# Editing a nanobody against an archaeal AMMECR1 domain-containing protein

The target, an AMMECR1 domain-containing protein from Archaea: MLAQIEGKTLLKIAVNAINKKRGLPKDNFLKEKKGVFVTLTMKGELRGCIGLPFPVKPLGEAVIEAAESAAYADPRFPPISEDEKKDLVTEVSVLSTPVPVKLEDIKKGDGVILEYGFRNALFLPQVWEELPGKQLFLEQLSIKAGLNPDDYKKANFKKFSVQAFKTE

The starting binder, a 119-residue nanobody: QVQLVESGGGLVQAGGTLKLSCAASGSLRLMDELAWYRQAPGKQRELVASITKSGRTNYADSVKGRFTISKDNAENTLYLRMNSLKPEDTAVYYCKAISRYFVDGGPYWGQGTQVTVSS

A model of the two together, with the target as the first chain:
């Protein structure tokens, strides 16, 4: 688990990336490969959200890429303008390394990856707040993977946890 | 991925009422923003109404006071109630969804439903 000061470092990296500033601290924890999401909200509403969910690049670089993409390359929104920057709330979510889990052992609060053939999808733990029932949660995860709602019964799963850090 | 299917379009006399529905395969509880757009022949697709997760609505000036956007999480359906219809409202109507949880592929669109308002 990251310390609160390390979380503040990640937030600073994300905010700097949105502002096009150079520099990446040399802290060792930033060199570990971790999945991340960066979520931007403005006045309580979604403004951008991009993830690099799989741990394929160092955490510091992953946060820079996710933050820049959430701000400037999310196809659902226009790029962030200078006027919008003062109202942005930035959230960085760091994912633990996924571990296999049996369907029956998936519990409320787990981050979940569904895998079926070449198809996969994941839900972050916070989806349980929107979909508290396990059946509905897994049906929606199947749909996200491009499958029929019941196909989760034939899938393999991994679970993970998330540690989130948020400006203000 | 998320499928959106509109229904409820048709031919109606000016001054009439229609209610459009958009059924979603993904739960509306996961959507950050839902919207209705329309496209008349030869025109750009334009926003008609939107509703956010928090319930904040926005309407195009041309429909304000006549149209109402709403959603029903239990029925997993987005609605557009259209009153006092005018010939200028004639268009194909599309629903749109944005979700932080369904991020790949961008916003999701339905295939549209035709609304025709005769004078």
């Amino acid at each position: 688990m990251l310390a609160q000061i390390e979380g503040k470092t990640l937030l600073k990296i994300a905010v700097n990336a949105i502002n096009k500033k150079r520099g990446l601290p040399k802290d060792n924890f930033l060199k570990e490969k971790k999945g991340v999401f960066v979520t931007l909200t403005m006045k309580g509403e979604l403004r951008g959200c991009i993830g690099l969910p799989f741990p394929v690049k160092p955490l510091g670089e992953a946060v820079i890429e996710a933050a820049e993409s959430a701000a400037y390359a999310d196809p659902r929104f226009p790029p962030i303008s200078e006027d919008e920057k003062k109202d942005l709330v930035t959230e960085v979510s760091v994912l633990s390394t996924p571990v296999p889990v049996k369907l029956e052992d998936i519990k409320k609060g787990d981050g979940v990856i569904l895998e079926y053939g070449f198809r996969n999808a994941l839900f972050l733990p916070q989806v349980w707040e929107e979909l508290p029932g396990k059946q509905l949660f897994l049906e929606q995860l199947s749909i996200k993977a491009g499958l029929n709602p019941d196909d989760y019964k034939k899938a393999n799963f991994k679970k993970f946890s998330v540690q989130a850090f948020k400006t203000e | 991925q998320v499928q959106l299917v509109e229904s409820g379009g048709g031919l109606v006399q000016a001054g009439g009422t229609l209610k459009l529905s958009c059924a979603a395969s993904g739960s509306l509880r996961l959507m950050d923003e839902l919207a209705w757009y329309r496209q008349a022949p030869g025109k750009q697709r334009e926003l008609v109404a939107s509703i956010t997760k928090s319930g904040r609505t926005n309407y195009a000036d041309s429909v304000k006071g006549r149209f109402t956007i709403s959603k029903d999480n239990a029925e997993n359906t987005l609605y557009l109630r259209m009153n006092s219809l005018k010939p200028e409202d004639t268009a194909v109507y599309y629903c749109k969804a944005i979700s932080r949880y369904f991020v790949d592929g961008g916003p999701y669109w339905g295939q549209g439903t035709q609304v025709t308002v005769s004078s």

We begin with the site, numbering each chain sequentially rather than by an antibody scheme. The binder's CDR1 lay against the target's F123, E130, L131 and Q140. CDR2 faced two acidic target residues, E45 and E130, while CDR3 reached across L46, C49, Q126 and V127 and met two basic ones, R76 and K144.

All structures and binding changes here were computed, and none was checked by measurement. Each trial edited the best design so far, which we will call the parent.

## Trial 1: S27T and R29G

The S27T/R29G variant was predicted to bind less avidly than the parent. In CDR1, T27 kept the backbone hydrogen bond to target Q140 and added contact with L131. Glycine, however, could not replace R29, which had rested against target E130 and L131, and binder L30 lost target F123. Thinner packing probably outweighed the gain, and the parent stayed.

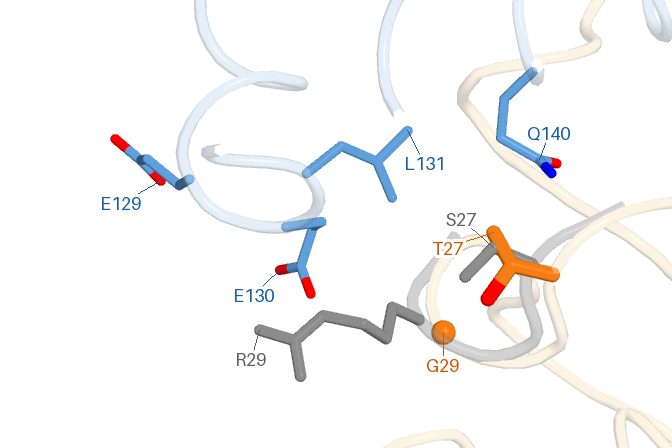
S27T and R29G near target E130, L131 and Q140, with old side chains gray, new ones orange and target residues blue. Only one of the repeated predictions is pictured each time, with dashes for its possible hydrogen bonds; the text follows the consensus of the predictions, so the two can differ.

## Trial 2: D32S, R56I and Y101R

With D32S, R56I and Y101R, predicted binding fell sharply, and no reliable pose emerged. Binder D32 had touched target L46, R56 had formed a salt bridge with E45, and Y101 had covered Q126 and V127. Isoleucine cannot form that bridge, and arginine would bring positive charge near target K144. Either could have hurt, and the edits were dropped.

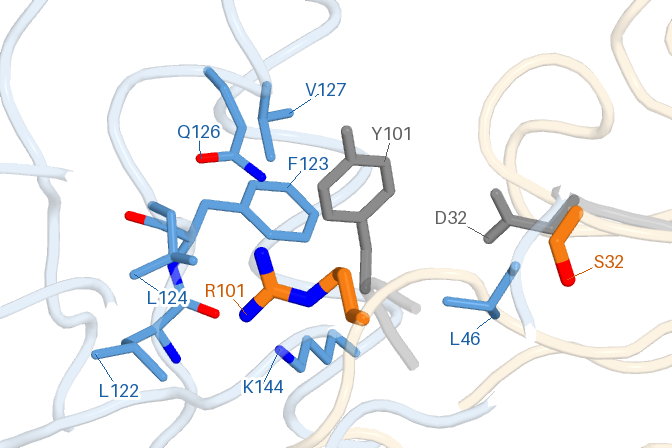
Y101R and D32S laid onto the parent's pose, near target L46, Q126, V127 and K144.

## Trial 3: F102Y, V103D and P107E

The variant with F102Y, V103D and P107E in CDR3 was expected to associate more readily than the parent. Y102 stayed against target K144 and, now carrying a hydroxyl, hydrogen-bonded to Q140. D103 made a backbone hydrogen bond to target R76, and E107 lay against that same arginine, so both acids plausibly complemented its charge. Binder L30 also gained target V127. No single edit could take the credit, and all three were carried forward.

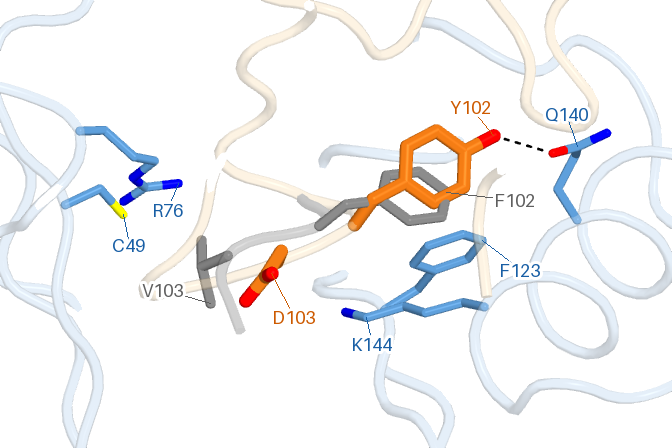
F102Y and V103D beside target R76, Q140 and K144.

## Trial 4: S54G and G106K

The S54G/G106K variant was predicted to bind more avidly than its parent. The edited positions did little to explain this: G54 gave up serine's hydrogen bond to target E45, and K106, like the glycine before it, only grazed R76. Nearby, though, binder Y102 gained a backbone hydrogen bond to target K144, while D104 met I50 and hydrogen-bonded to the G51 backbone. CDR3 may have settled differently. This became the parent.

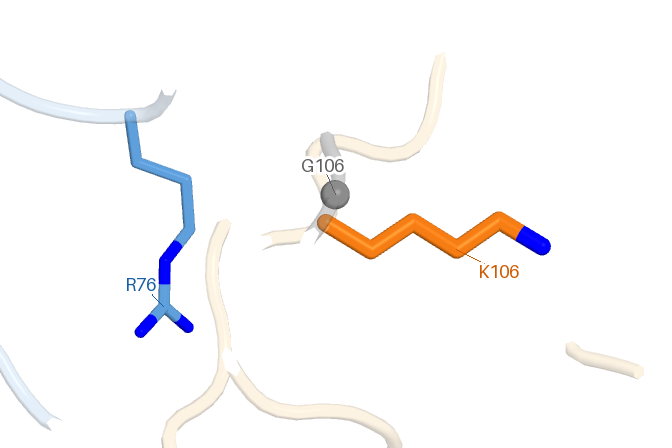
G106K beside target R76.

## Trial 5: Y102F, D103P and E107A

With Y102F, D103P and E107A, modelled binding was greatly diminished. F102 lost both hydrogen bonds, to target Q140 and K144, though its backbone found R76. P103 gained hydrophobic contacts with target F37, C49 and I50, but A107 scarcely reached R76, and CDR1 lost several contacts. The new packing apparently could not repay the loss of a hydroxyl and two acids, so the parent stayed.

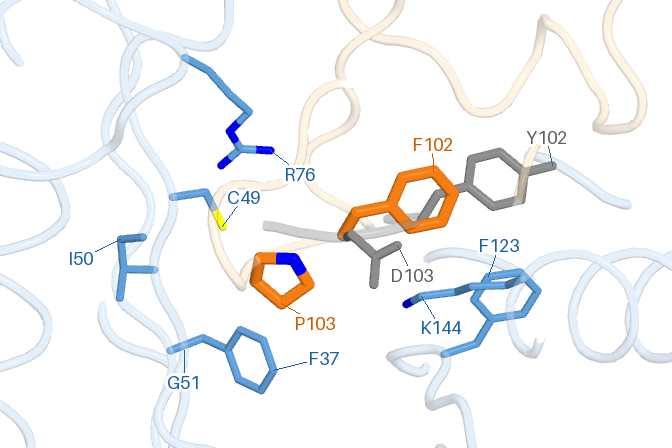
Y102F and D103P among target F37, C49, I50, R76 and K144.

## Trial 6: G26S and R100I

The G26S/R100I variant was predicted to associate far less readily, with no dependable pose, and was set aside. G26 in CDR1 had only brushed target Q140, whereas R100 in CDR3 had stretched along L46 and C49. Those hydrophobic partners might seem to invite isoleucine, but a short, branched side chain may lack the reach.

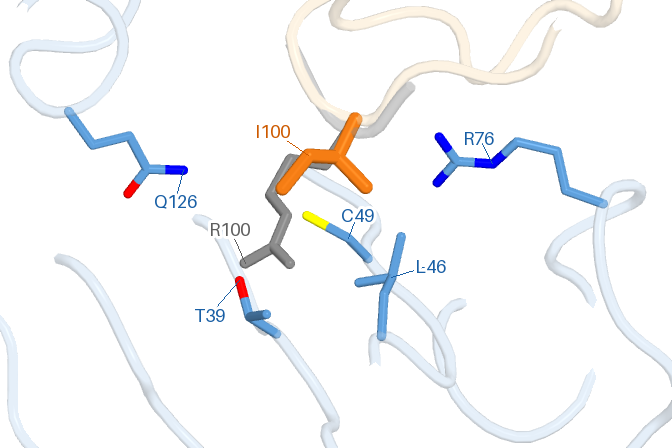
R100I near target L46, C49 and R76.

## Trial 7: D32F, Y101T and Y102F

The D32F/Y101T/Y102F variant was expected to bind far less avidly, and could not be placed with confidence. Threonine removed the ring that had covered target Q126 and V127, F102 lacked the hydroxyl for Q140, and F32 added bulk beside L46. Any of these could have contributed, and none was kept.

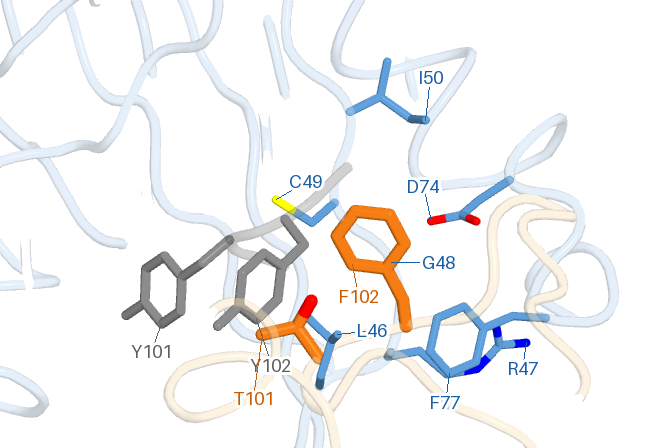
Y102F and Y101T laid onto the parent's pose, with target L46, C49, I50 and F77.

## Trial 8: T52I and S99E

In the presence of T52I and S99E, predicted binding dropped steeply and the pose became uncertain. T52 in CDR2 had hydrogen-bonded to target E45, which isoleucine's side chain cannot do. S99 in CDR3 had bonded to target R76 through its backbone, so glutamate, despite its complementary charge, may have disturbed the loop. The parent stayed.

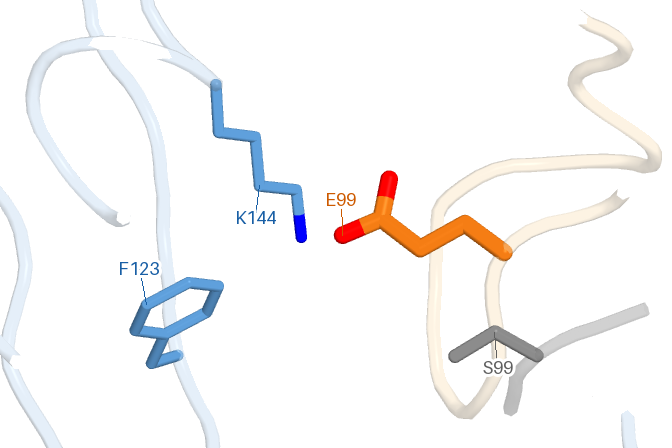
S99E with target F123 and K144.

## Trial 9: R29K, R100I and Y102F

The R29K/R100I/Y102F variant was expected to associate far less readily, and was discarded. K29 kept its charge but lost target L131 and only skimmed E130. I100 lost L46 and hardly met C49, while F102 lost its hydrogen bonds to Q140 and K144. A new salt bridge from binder D103 to target K144 apparently could not offset loosening at all three positions.

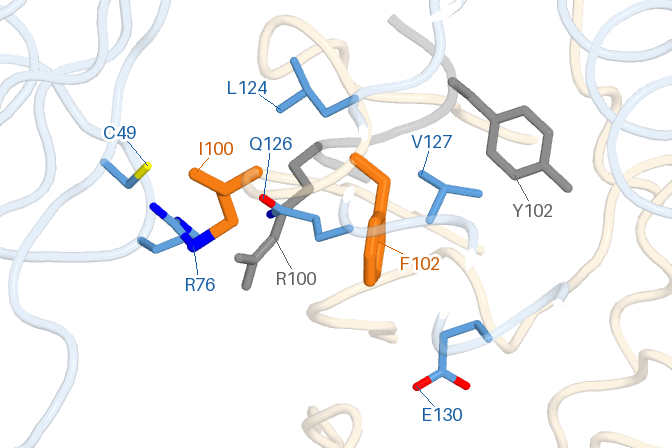
Y102F and R100I near target C49, R76 and L124, with the parent laid onto the new pose.

## Trial 10: R100L and Y102P

The R100L/Y102P variant was predicted to bind much less avidly, and its pose shifted. L100 left target L46 and C49. P102, with neither an aromatic ring nor a hydroxyl, left Q140 and K144, and its rigid backbone may have reshaped CDR3. CDR1 also lost contacts with target V127, L131 and Q140. Neither edit was kept.

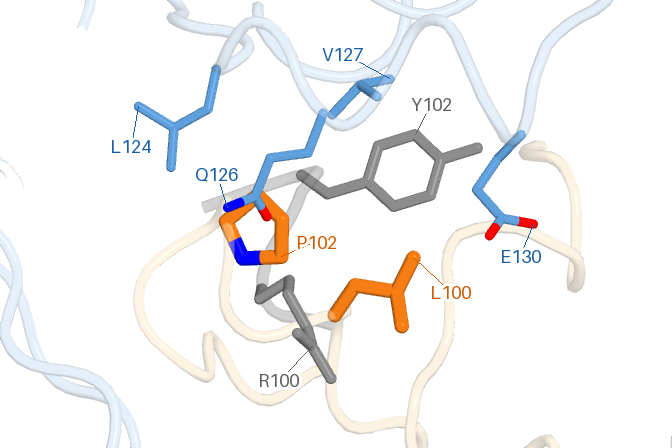
Y102P and R100L near target L124, Q126, V127 and E130, with the parent laid onto the new pose.

## Trial 11: L30Y and D103Y

With L30Y and D103Y, computed binding was much weaker, and no trustworthy pose remained. L30 in CDR1 had nestled among target F123, V127, E130 and L131, a largely hydrophobic patch that tyrosine might overfill. D103 had only lightly touched target R76 and K144, but replacing it removed a negative charge near both. The parent stayed.

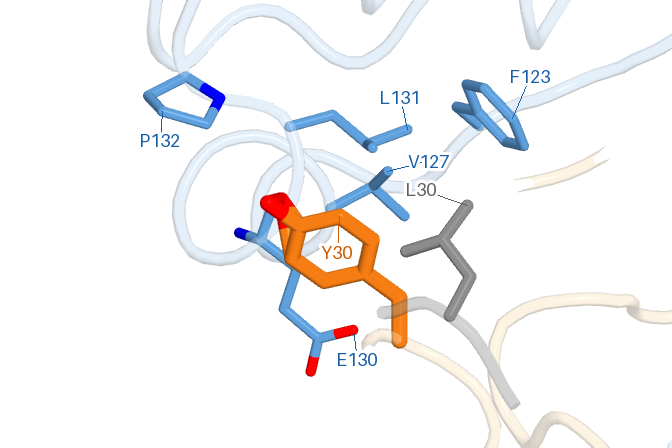
L30Y among target F123, V127, E130 and L131.

## Trial 12: R29Y and G105Q

The R29Y/G105Q variant was expected to associate less readily, and was not kept. Y29 held target L131 but traded E130 for P132. In CDR3, Q105 rested against target I50 and P75, which glycine had merely grazed. The contacts did not clearly explain the decline, though losing a positive charge beside E130 may have mattered.

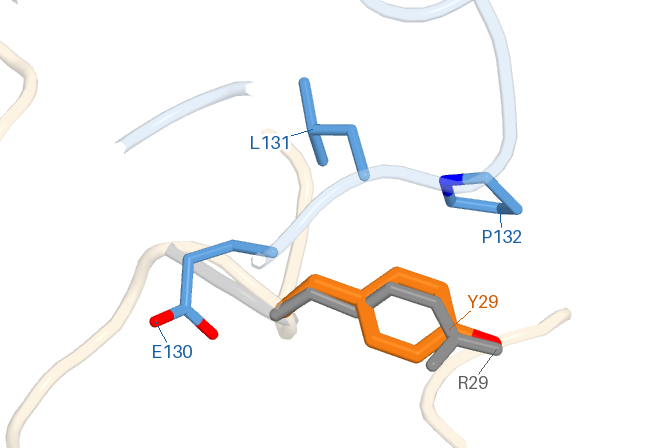
R29Y beside target E130, L131 and P132.

## Trial 13: I98M and D104V

The I98M/D104V variant was predicted to bind far less avidly. In CDR3, M98 kept target R76 and added F77. V104 still touched target I50, but lost aspartate's hydrogen bond to the G51 backbone. That lost bond and charge offered the simplest explanation, although methionine was not tested alone. The parent stayed.

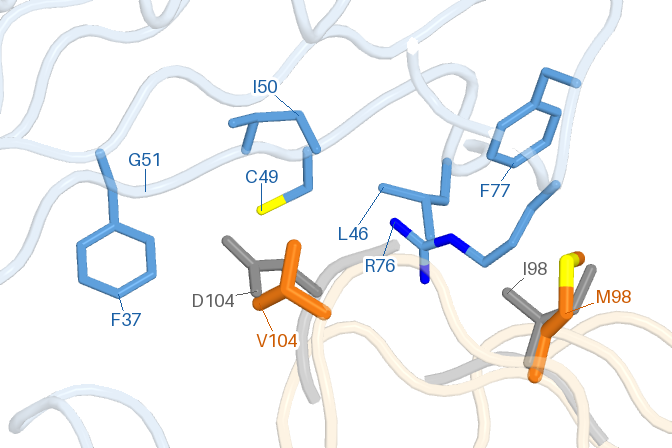
D104V and I98M near target I50, G51, R76 and F77.

## Trial 14: S27F and R100L

With S27F and R100L, predicted binding was greatly reduced, without a credible pose, and both edits were dropped. Binder S27 had sat against target Q140, where a ring might crowd. Leucine again replaced the arginine lying along target L46 and C49. Every variant that shortened R100 had fared badly, suggesting that its length or charge mattered, though each also carried other edits.

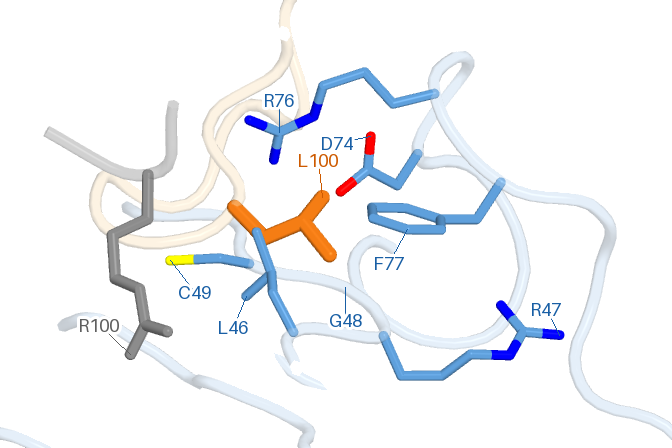
R100L laid onto the parent's pose, near target L46, C49 and R76.

## Trial 15: S27K and E33R

The S27K/E33R variant was predicted to associate more readily than the parent. In CDR1, K27 gave up the backbone hydrogen bond to target Q140 but lay against both Q140 and L131. R33 just reached target F77, where glutamate had made no lasting contact. Elsewhere, binder Q1 gained a backbone hydrogen bond to target K144, I98 met F77, and D103 closed on R76. These gains apparently outweighed losses at binder R29, L30 and Y102, and the pair was carried forward.

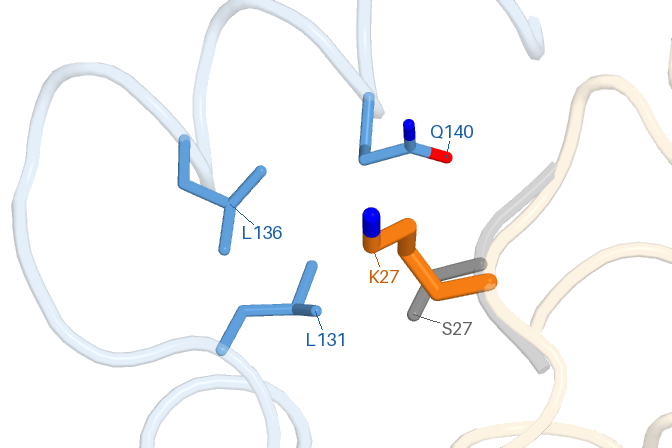
S27K beside target L131, L136 and Q140.

## Trial 16: K53Y and G105F

The K53Y/G105F variant was expected to bind far less avidly, and its placement was unreliable. Tyrosine removed the salt bridge between K53 in CDR2 and target E130. Binder G105 had lain close to target C49, I50 and D74 through R76, where a phenyl ring might not fit. The parent stayed.

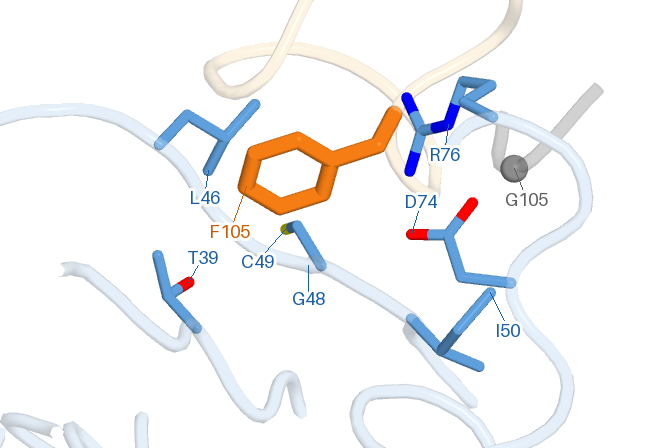
G105F laid onto the parent's pose, near target C49, I50, D74 and R76.

## Trial 17: D32R and I98G

In the presence of D32R and I98G, modelled binding fell heavily, leaving no convincing pose. Glycine removed the side chain that had rested on target R76 and F77. R32 reversed a charge beside target L46, in a binder region already rich in basic residues, which may have added strain. Both edits were discarded.

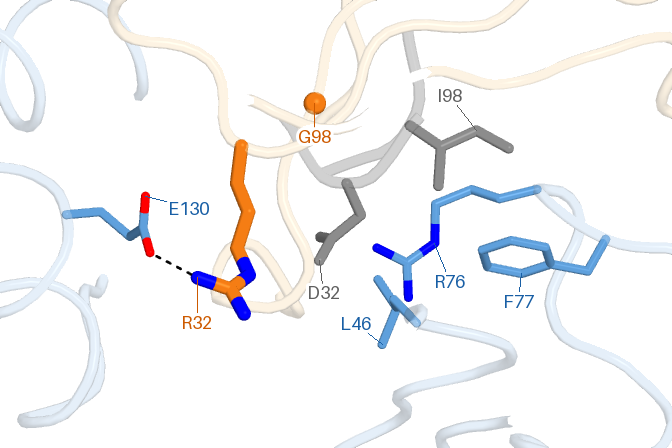
I98G and D32R near target L46, R76 and F77.

## Trial 18: G26H and S99N

The G26H/S99N variant was predicted to associate far less readily, with its pose unresolved, and the parent stayed. Binder G26 had brushed target Q140, and the S99 backbone had bonded to R76. Neither contact explained the loss directly, but both loops may have needed small residues there to hold their shape.

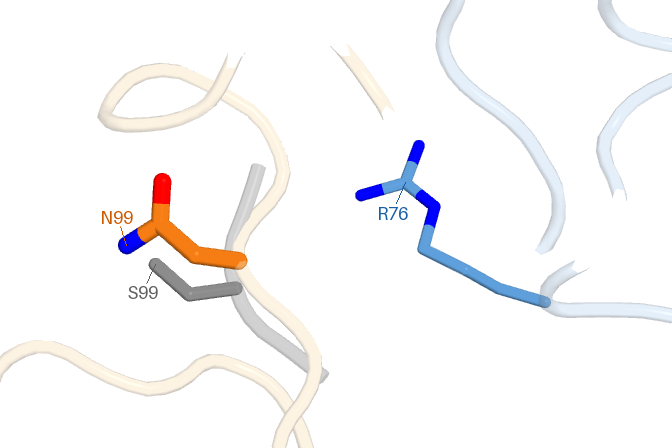
S99N beside target R76.

## The final design

The best design came from trial 15 and carried S27K, E33R, S54G, F102Y, V103D, G106K and P107E: QVQLVESGGGLVQAGGTLKLSCAASGKLRLMDRLAWYRQAPGKQRELVASITKGGRTNYADSVKGRFTISKDNAENTLYLRMNSLKPEDTAVYYCKAISRYYDDGKEYWGQGTQVTVSS

It was predicted to bind far better than the start, with a confidently modelled interface. Binder D103 now formed a salt bridge with target R76, and D104 formed one with K144.

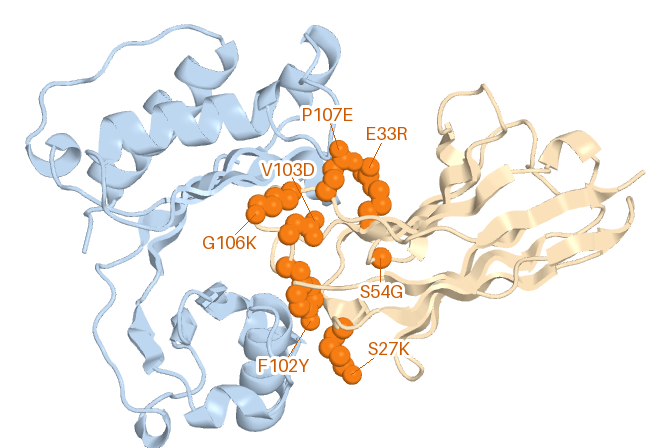
The final complex, with the target pale blue, the binder pale orange and side chains that differ from the start as orange spheres.

## What this target wants from a binder

The predictions favored matching charge to each part of the site. Binder D103, D104 and E107 supplied acids for the target's R76 and K144. In CDR2, K53 paired with target E130, while R56 and the hydroxyl of T52 served E45.

They also favored well-fitted packing: binder L30 against target V127 and L131, I98 against R76 and F77, and the long R100 along L46 and C49. Tyrosines suited binder positions 101 and 102, the first covering target Q126 and V127, the second lying on K144 and hydrogen-bonding to Q140. In CDR1, the preferred design had long, basic side chains at 27 and 29, beside target L131 and E130, and kept D32 beside L46.

The predictions disfavored shortening binder R100, removing the CDR3 acids or rings, replacing D32, and enlarging G26, L30, S99 or G105. Extra hydrophobic contact did not make up for lost polar interactions. Because edits always came in groups, these preferences remain inferences from combinations.